# Reshaping a Minibinder Surface on a Nucleotidyltransferase Domain

The target is a bacterial protein annotated as a polymerase beta nucleotidyltransferase domain-containing protein. Enzymes with this kind of domain transfer nucleotides onto other molecules. The binder is an 88-residue helical minibinder. Every structure and every change in binding described here was predicted by computation, and none was measured.

Target sequence: MVAQEIRDIVSRFVEVVASRGIHIDKTMLYGSFATGTQTPDSDLDIAVISCDFGRDRYTEGKMLMQIAWRIDSRLHPVPVSIDSYMNDTWIPLIYEIREHGVEVS

Starting binder sequence: SLYEAIKKAHETVEKIIELLKKLEKADEEEEKKIANEIDKTLKEFLKEFKGNEKILKYFFKLLKKEMDKNKISPSVLAFFRQMGFFPQ

Modelled complex:
Amino acid sequence: MVAQEIRDIVSRFVEVVASRGIHIDKTMLYGSFATGTQTPDSDLDIAVISCDFGRDRYTEGKMLMQIAWRIDSRLHPVPVSIDSYMNDTWIPLIYEIREHGVEVS
Amino acid sequence: SLYEAIKKAHETVEKIIELLKKLEKADEEEEKKIANEIDKTLKEFLKEFKGNEKILKYFFKLLKKEMDKNKISPSVLAFFRQMGFFPQ
Repeated sequence: MVAQEIRDIVSRFVEVVASRGIHIDKTMLYGSFATGTQTPDSDLDIAVISCDFGRDRYTEGKMLMQIAWRIDSRLHPVPVSIDSYMNDTWIPLIYEIREHGVEVS
Repeated sequence: SLYEAIKKAHETVEKIIELLKKLEKADEEEEKKIANEIDKTLKEFLKEFKGNEKILKYFFKLLKKEMDKNKISPSVLAFFRQMGFFPQ
């Protein structure tokens, strides 16, 4: 039950990320917007899952954040490798995304 | 042994906490070096204990506890959150 405004914001973000040549395997909304517990001060937590991520988390994260900042100040993107998403359920973030996340394309 | 795995987890967490504290004073060039060292440290621990779910869960619980205890600043926590280990 993610609001259309949020889906539109995420869609614009994903479009820009893809235009940089990043293959996006999945985009997962997590945190308060995924569980419907958001407040006006809540970050819009997005995991960008890609086979292109996992090589340089620092650079990947900065690139996503620079894109997000130009679209909506609430966006808080995190790069996640497809391998980690599939296999690393013991990592707290991965567990949260898989257990409570909502896929948003 | 279990004792040695737990000891290694504590040593690794201590190293990561020390690196997080250095981030508070880091310029952009130092920030990248510290981030890479944190990533390397985590990857090495994860590789050593791959498949040992109990130790890996213990490790991340300990790391969270120590970050809270050491009052890591909000800006450093935001940076560390972008590395993709914790949802908050």

The site on the target combined three kinds of surface. Target Trp90, Ile91, Pro92 and Leu93 formed a largely greasy stretch. Target Arg57, Tyr58 and Lys62 offered positive charge beside an aromatic ring. Target Asp43 and Asp45 supplied negative charge, with His76 nearby.

In the starting model, the binder's second helix faced Tyr58, with Asp39 paired to Arg57 and Glu28 to Lys62. Its third helix laid Leu56, Lys57 and Phe60 against Trp90. The fourth helix brought Arg81 to Asp43 and His76, and the tail after it placed Phe85, Phe86 and Pro87 along the greasy stretch. Each mutant below was built on the incumbent, the best design up to that point.

## 1. Asp39Gly

The first mutant carried Asp39Gly, in the binder's second helix. Asp39 formed a salt bridge with target Arg57. The substitution was predicted to be harmful, and the starting design remained the incumbent. The model did not settle on a reliable placement for the mutant, so its contacts cannot be read. Glycine has no charged side chain with which to answer Arg57, which probably accounts for the loss.

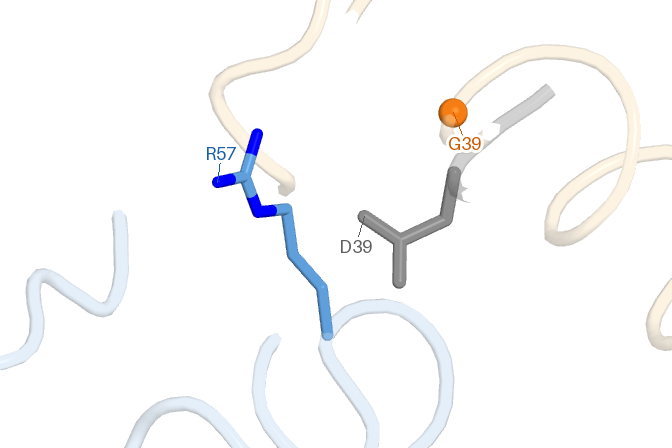
Close-up of Asp39Gly with target Arg57; the old side chain is gray, the new one orange and the target residue blue. Each close-up shows one of several predicted models, with close polar atoms joined by dashes; the text goes by what most predictions agree on, which may be fewer bonds.

## 2. Arg81Met

Arg81, in the fourth helix, formed a salt bridge with target Asp43 and both hydrogen-bonded to and packed against target His76. The next mutant replaced it through Arg81Met. The modelled interaction got weaker, and the incumbent stayed in place. No dependable pose emerged for Met81. Methionine is long but uncharged, so it likely could not replace arginine's attraction to the acidic Asp43.

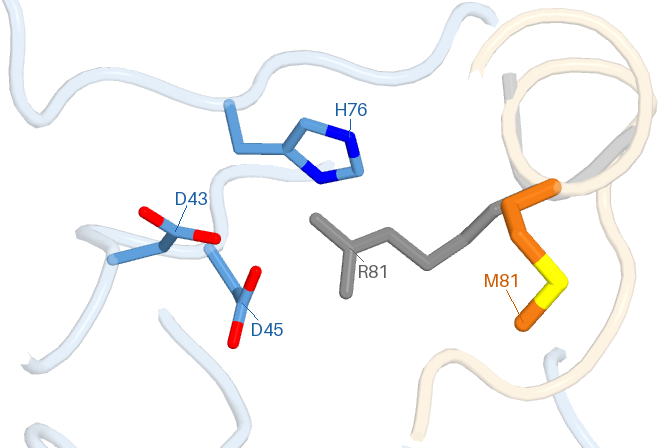
Close-up of Arg81Met with target Asp43, Asp45 and His76.

## 3. Gly84Gln

Gly84 sits where the fourth helix gives way to the tail. It made only slight contact with target Arg57, Val78, Ile91 and Leu93. The substitution was Gly84Gln, and it was predicted to be harmful; the incumbent was kept. The mutant's position at the interface was uncertain. A plausible reason is size, since glutamine adds a sizeable polar side chain where glycine had none.

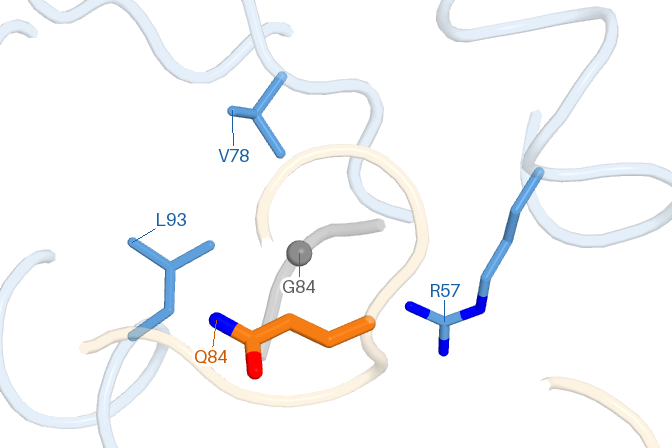
Close-up of Gly84Gln, laid onto the earlier design's pose, with target Arg57, Val78 and Leu93.

## 4. Pro87Asn

Near the end of the tail, Pro87 packed against target Tyr30, Pro92, Leu93 and Glu96. The mutant carried Pro87Asn. Its modelled interaction was weaker than the incumbent's, which therefore carried on. Asn87 kept only the packing on Leu93. Elsewhere, Phe60 lost its contact with Ile91, Phe86 its contact with Pro92, and Phe85 its backbone hydrogen bond with Leu93. Asparagine's polar side chain is probably a poorer match than proline for this mostly greasy patch.

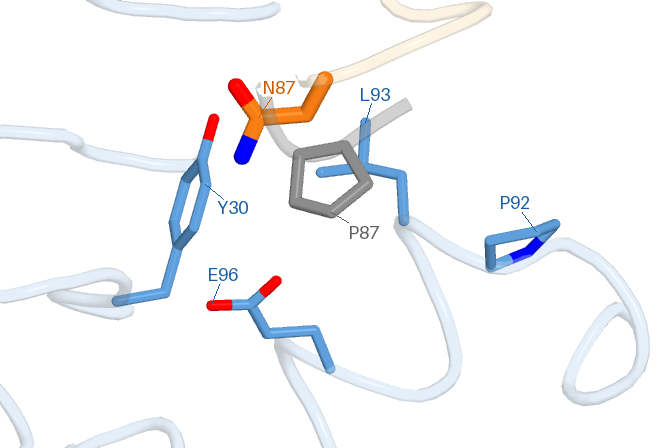
Close-up of Pro87Asn with target Tyr30, Pro92, Leu93 and Glu96.

## 5. Met83Trp

Met83, in the fourth helix, made a hydrogen bond to target Arg57 through its backbone. The substitution Met83Trp changed the side chain to a much larger one. It was predicted to be harmful, leaving the incumbent unchanged. The model gave no trustworthy placement for Trp83. The likely difficulty is bulk, because the wide ring system may not fit where methionine did.

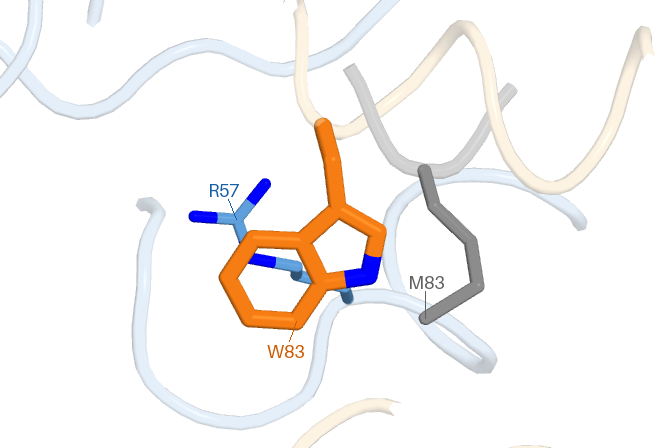
Close-up of Met83Trp, laid onto the earlier design's pose, with target Arg57.

## 6. Gln82His and Met83Lys

This mutant combined two neighbouring substitutions in the fourth helix, Gln82His and Met83Lys. Gln82 lay at the edge of target Gly61, Met65, His76, Val78 and Pro79, while Met83 made its backbone hydrogen bond to target Arg57. The modelled interaction became much weaker, and the pair was not carried forward. Neither new residue could be placed with confidence. Lys83 would bring a positive charge towards the positive Arg57, a possible contributor, but the two effects cannot be separated.

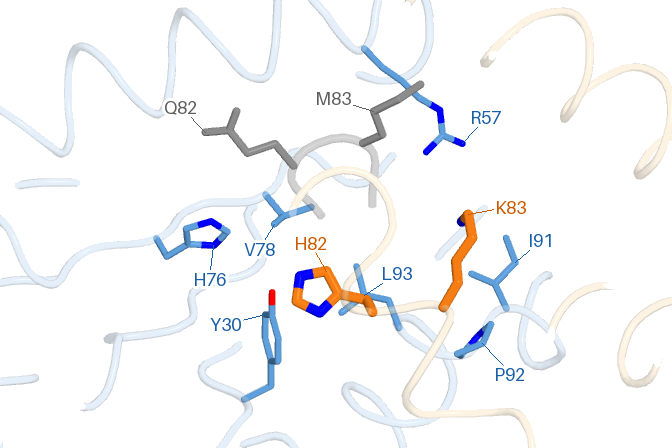
Close-up of Gln82His and Met83Lys, laid onto the earlier design's pose, with target Tyr30, Arg57, His76, Val78, Ile91, Pro92 and Leu93.

## 7. Arg81Tyr

Position 81 was changed again, this time by Arg81Tyr. The incumbent's Arg81 still held its salt bridge with target Asp43 and its contacts with His76. The outcome was a weaker modelled interaction, and the incumbent was retained. Tyr81 had no well-defined pose. Tyrosine can form a hydrogen bond but carries no positive charge, so it probably could not make up for the lost pairing with Asp43.

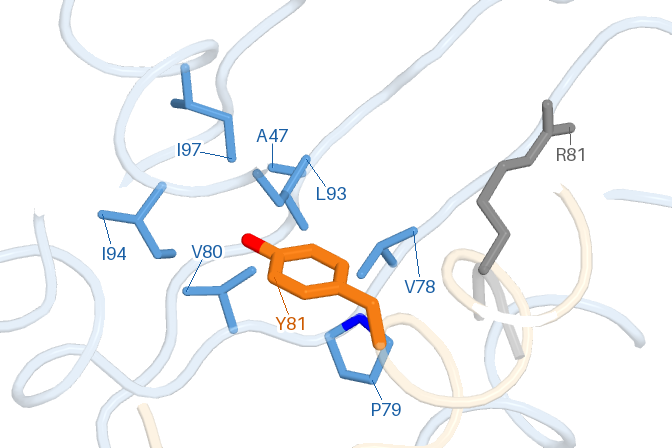
Close-up of Arg81Tyr, laid onto the earlier design's pose, with target Ala47, Val78, Pro79, Val80, Leu93, Ile94 and Ile97.

## 8. Asn36Asp

Asn36, on the second helix, came only marginally near target Asp56. The substitution Asn36Asp exchanged a neutral side chain for a negative one of similar size. It was predicted to be helpful, and the mutant became the new incumbent. In its model, Asp36 sat close to Asp56, which has the same charge, while binder Met83 gained packing on Arg57. The nearby like charges would ordinarily be unfavorable, so the contacts do not explain the gain.

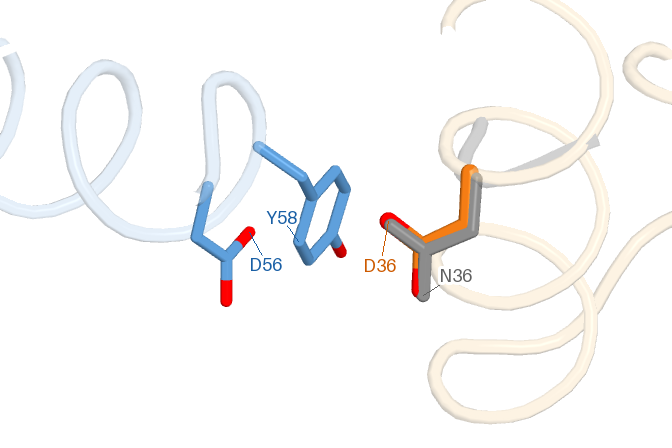
Close-up of Asn36Asp with target Asp56 and Tyr58.

## 9. Gly84Gln on the new incumbent

Gly84Gln was tried again, now in the background containing Asp36. Gly84 still lay only lightly against target Arg57, Val78, Ile91 and Leu93. This time the substitution was predicted to be severely harmful, and Gly84 stayed. Once more the mutant lacked a clear pose. The earlier inference still fits: a larger, polar side chain is probably hard to accommodate here.

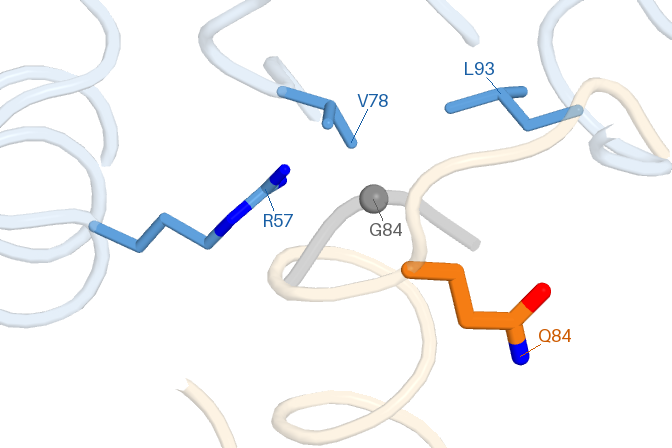
Close-up of Gly84Gln, laid onto the earlier design's pose, with target Arg57, Val78 and Leu93.

## 10. Phe85Trp

In the tail, Phe85 packed against target Arg57 and Ile91 and shared a backbone-to-backbone hydrogen bond with Leu93. The mutant carried Phe85Trp, one aromatic residue for a larger one. The modelled interaction got stronger, and this design became the incumbent. Trp85 kept all of those contacts. Around it, binder Leu46 moved its packing from Trp90 to Ile91, Lys43 came near the like-charged Arg57, and Met83 lost its packing there. Tryptophan's larger aromatic surface may explain the benefit.

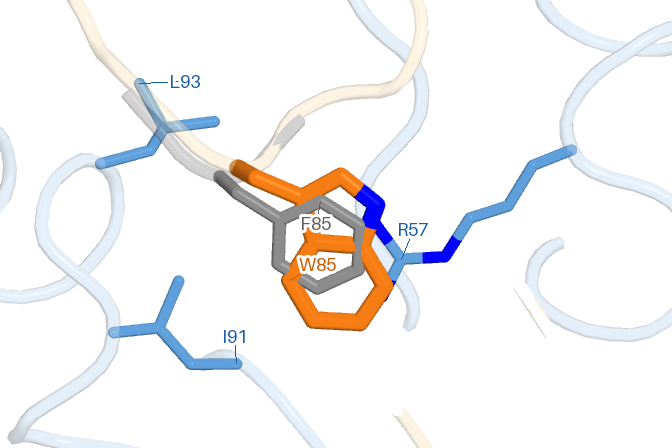
Close-up of Phe85Trp with target Arg57, Ile91 and Leu93.

## 11. Phe79Ile and Gln82Met

Two substitutions in the fourth helix came together here, Phe79Ile and Gln82Met. Phe79 packed on target Tyr58; Gln82 packed on Gly61 and hydrogen-bonded to its backbone. The pair was predicted to be helpful, and the mutant took over as incumbent. Ile79 kept the contact with Tyr58, and Met82 packed against Tyr58, Gly61, Lys62 and Met65. Met83 regained its packing on Arg57. Met82's broader greasy contact may have outweighed the lost hydrogen bond, but the separate contributions are unknown.

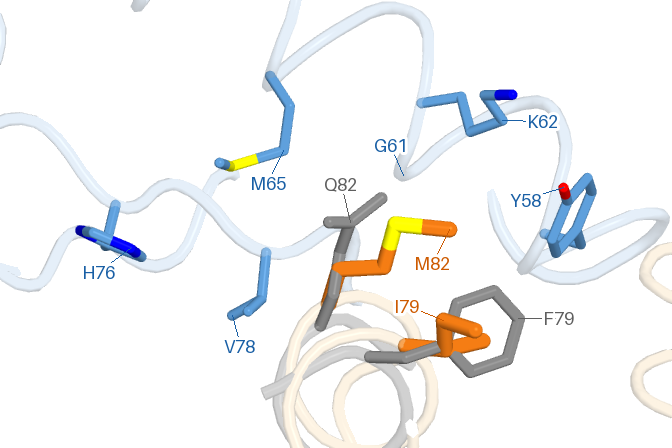
Close-up of Gln82Met and Phe79Ile with target Tyr58, Gly61, Lys62, Met65, His76 and Val78.

## 12. Lys57Arg

The binder's own residue 57, a lysine in the third helix, packed on target Trp90. The substitution was Lys57Arg. It was predicted to be harmless, with no clear gain, so the incumbent was kept. The new arginine packed on Trp90 as the lysine had. Both side chains are long and positively charged, which probably makes them interchangeable here.

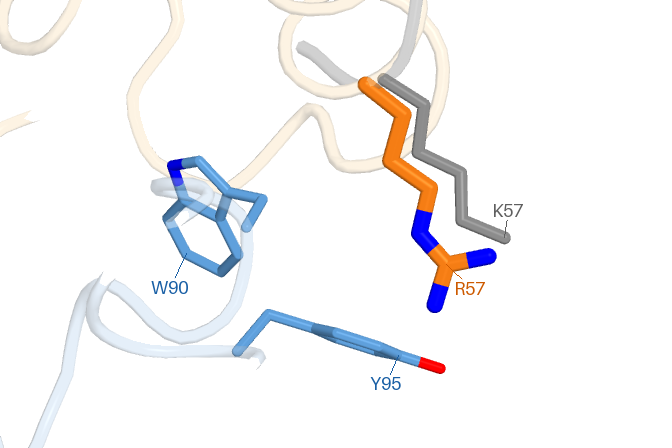
Close-up of Lys57Arg with target Trp90 and Tyr95.

## 13. Lys22Glu

Lys22, in the first helix, had no steady contact with the target. The mutant reversed its charge through Lys22Glu. The modelled interaction was essentially unchanged, and the incumbent continued. Glu22 made no steady contact either, so the swap probably took place too far from the interface to matter.

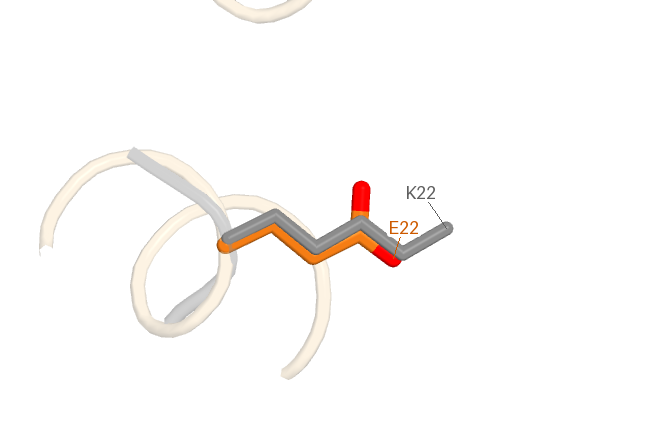
Close-up of Lys22Glu, with no target residue close enough to be drawn.

## 14. Glu29Ser and Leu46Glu

This mutant paired Glu29Ser with Leu46Glu, both in the second helix. Glu29 had no steady target contact, whereas Leu46 packed on target Ile91. Together the substitutions were predicted to be harmless, and the incumbent was not replaced. Ser29 remained without contact. Glu46 kept the packing on Ile91 and hydrogen-bonded to Trp90, but lay near the like-charged Asp88. Binder Arg81 lost its salt bridges with Asp43 and Asp45 and its packing on His76 in this model. Why the prediction nevertheless held level is not clear from the contacts.

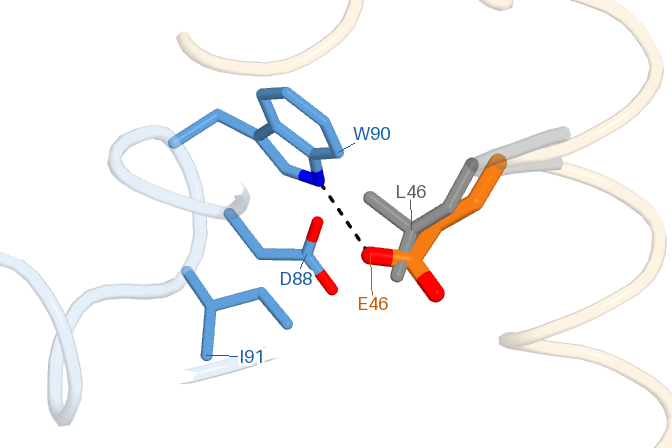
Close-up of Leu46Glu with target Asp88, Trp90 and Ile91.

## 15. Leu46Glu alone

Here Leu46Glu was tested by itself, again replacing a leucine that packed on target Ile91. The result was neutral, and the incumbent held its place. Glu46 lost the packing on Ile91, hydrogen-bonded to Trp90 and sat near Asp88. Gly84 gained a backbone hydrogen bond to Arg57, while Glu53 lost its packing on Trp90. The new hydrogen bond may have offset the lost greasy contact.

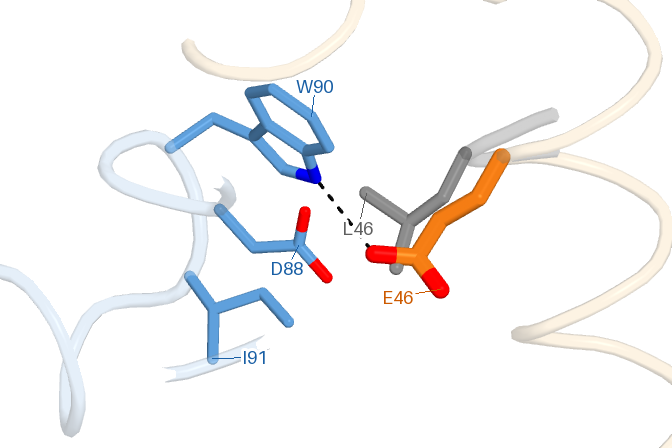
Close-up of Leu46Glu with target Asp88, Trp90 and Ile91.

## 16. Lys61Ala

Lys61, in the third helix, had no steady contact with the target. Lys61Ala removed most of its side chain. The substitution was predicted to be harmless, and the incumbent was left as it was. Ala61 was equally out of touch with the target, which likely explains the small effect of losing a charge there.

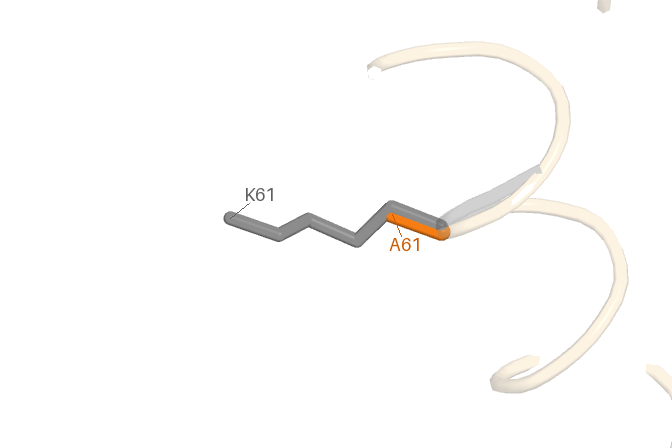
Close-up of Lys61Ala, with no target residue close enough to be drawn.

## 17. Met82Ile

Met82 packed against target Tyr58, Gly61, Lys62 and Met65. The mutant exchanged it through Met82Ile, one greasy side chain for another. No meaningful change was predicted, and the incumbent kept Met82. Ile82 stayed against Gly61, Lys62 and Met65 but lost Tyr58, while binder Glu31 gained a salt bridge with Lys62. The shared greasy character of the two residues probably preserved most of the fit.

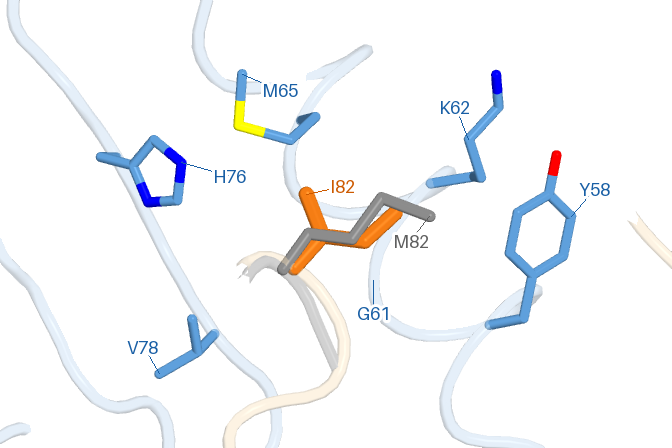
Close-up of Met82Ile with target Tyr58, Gly61, Lys62, Met65, His76 and Val78.

## 18. Leu46Glu and Arg81Tyr

This mutant joined Leu46Glu to Arg81Tyr. In the incumbent, Leu46 packed on target Ile91, and Arg81 formed salt bridges with both Asp43 and Asp45 while packing on His76. The modelled interaction became far weaker, and the incumbent remained. Neither new side chain had a reliable position. Since Leu46Glu alone had been neutral, loss of the positive charge at 81 was the likelier cause, though the pair might also have acted jointly.

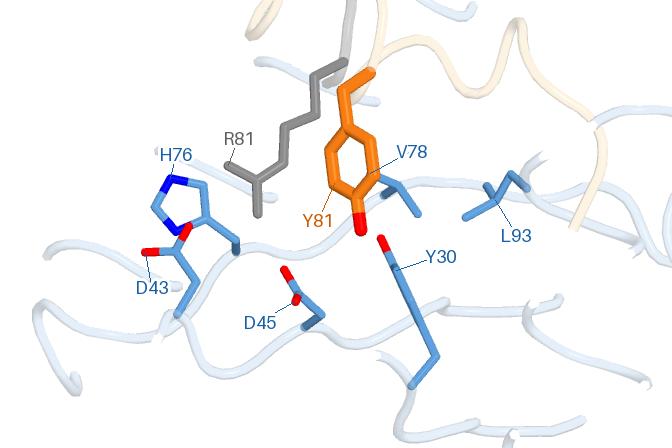
Close-up of Arg81Tyr, laid onto the earlier design's pose, with target Tyr30, Asp43, Asp45, His76, Val78 and Leu93.

## 19. Arg81Tyr alone

Arg81Tyr was then made without the change at 46. The arginine it replaced held the same two salt bridges, with target Asp43 and Asp45, and the packing on His76. The substitution was predicted to be strongly harmful, so the incumbent stood. Tyr81 again had no settled pose. This isolated the harm to position 81 in this background, consistent with the need for a positive charge opposite two acids.

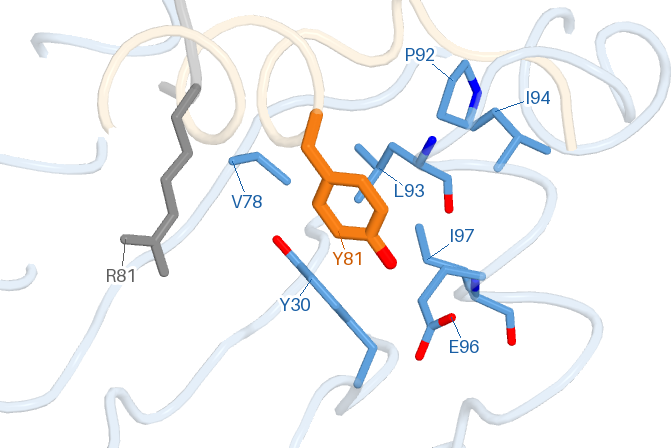
Close-up of Arg81Tyr, laid onto the earlier design's pose, with target Tyr30, Val78, Pro92, Leu93, Ile94, Glu96 and Ile97.

## The best design and what the target wants

The best design was the mutant from the eleventh trial, carrying Asn36Asp, Phe79Ile, Gln82Met and Phe85Trp. It was predicted to bind far more strongly than the starting design, and its modelled interface was confident.

Best binder sequence: SLYEAIKKAHETVEKIIELLKKLEKADEEEEKKIADEIDKTLKEFLKEFKGNEKILKYFFKLLKKEMDKNKISPSVLAIFRMMGWFPQ

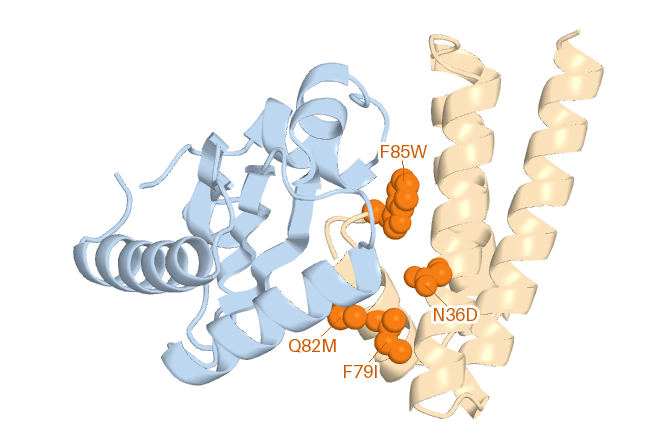
The whole final complex, with the target pale blue, the binder pale orange and the side chains that differ from the start shown as orange spheres.

The predictions favor a binder that answers the target's charges and covers its greasy surface. Arginine at 81 is the clearest requirement: it faces Asp43 and Asp45, and neither methionine nor tyrosine replaced it successfully. Asp39 pairs with Arg57, and its one tested replacement, glycine, was harmful.

Along the greasy stretch, position 85 favors a large aromatic side chain, with tryptophan ahead of phenylalanine, and position 87 favors proline over asparagine. Phe60 and Leu56 also pack there, but were never varied. Position 84 favors glycine, since glutamine failed in two backgrounds. Position 83 favors methionine over tryptophan; lysine there was tested only beside Gln82His, so its own effect is unknown.

Against Tyr58, Gly61, Lys62 and Met65, a greasy residue at 82 looks suitable, with methionine and isoleucine about equal. The gain that introduced Met82 was shared with Ile79, so neither can claim it alone. Aspartate at 36 was favored for reasons the contacts leave open.

Other positions were more forgiving. Lysine or arginine served at 57, and leucine or glutamate at 46. Positions 22 and 61, away from the target, tolerated the changes tried. The main things to avoid are losing the charge at 81 or 39, adding bulk at 83 or 84, and putting a polar asparagine at 87.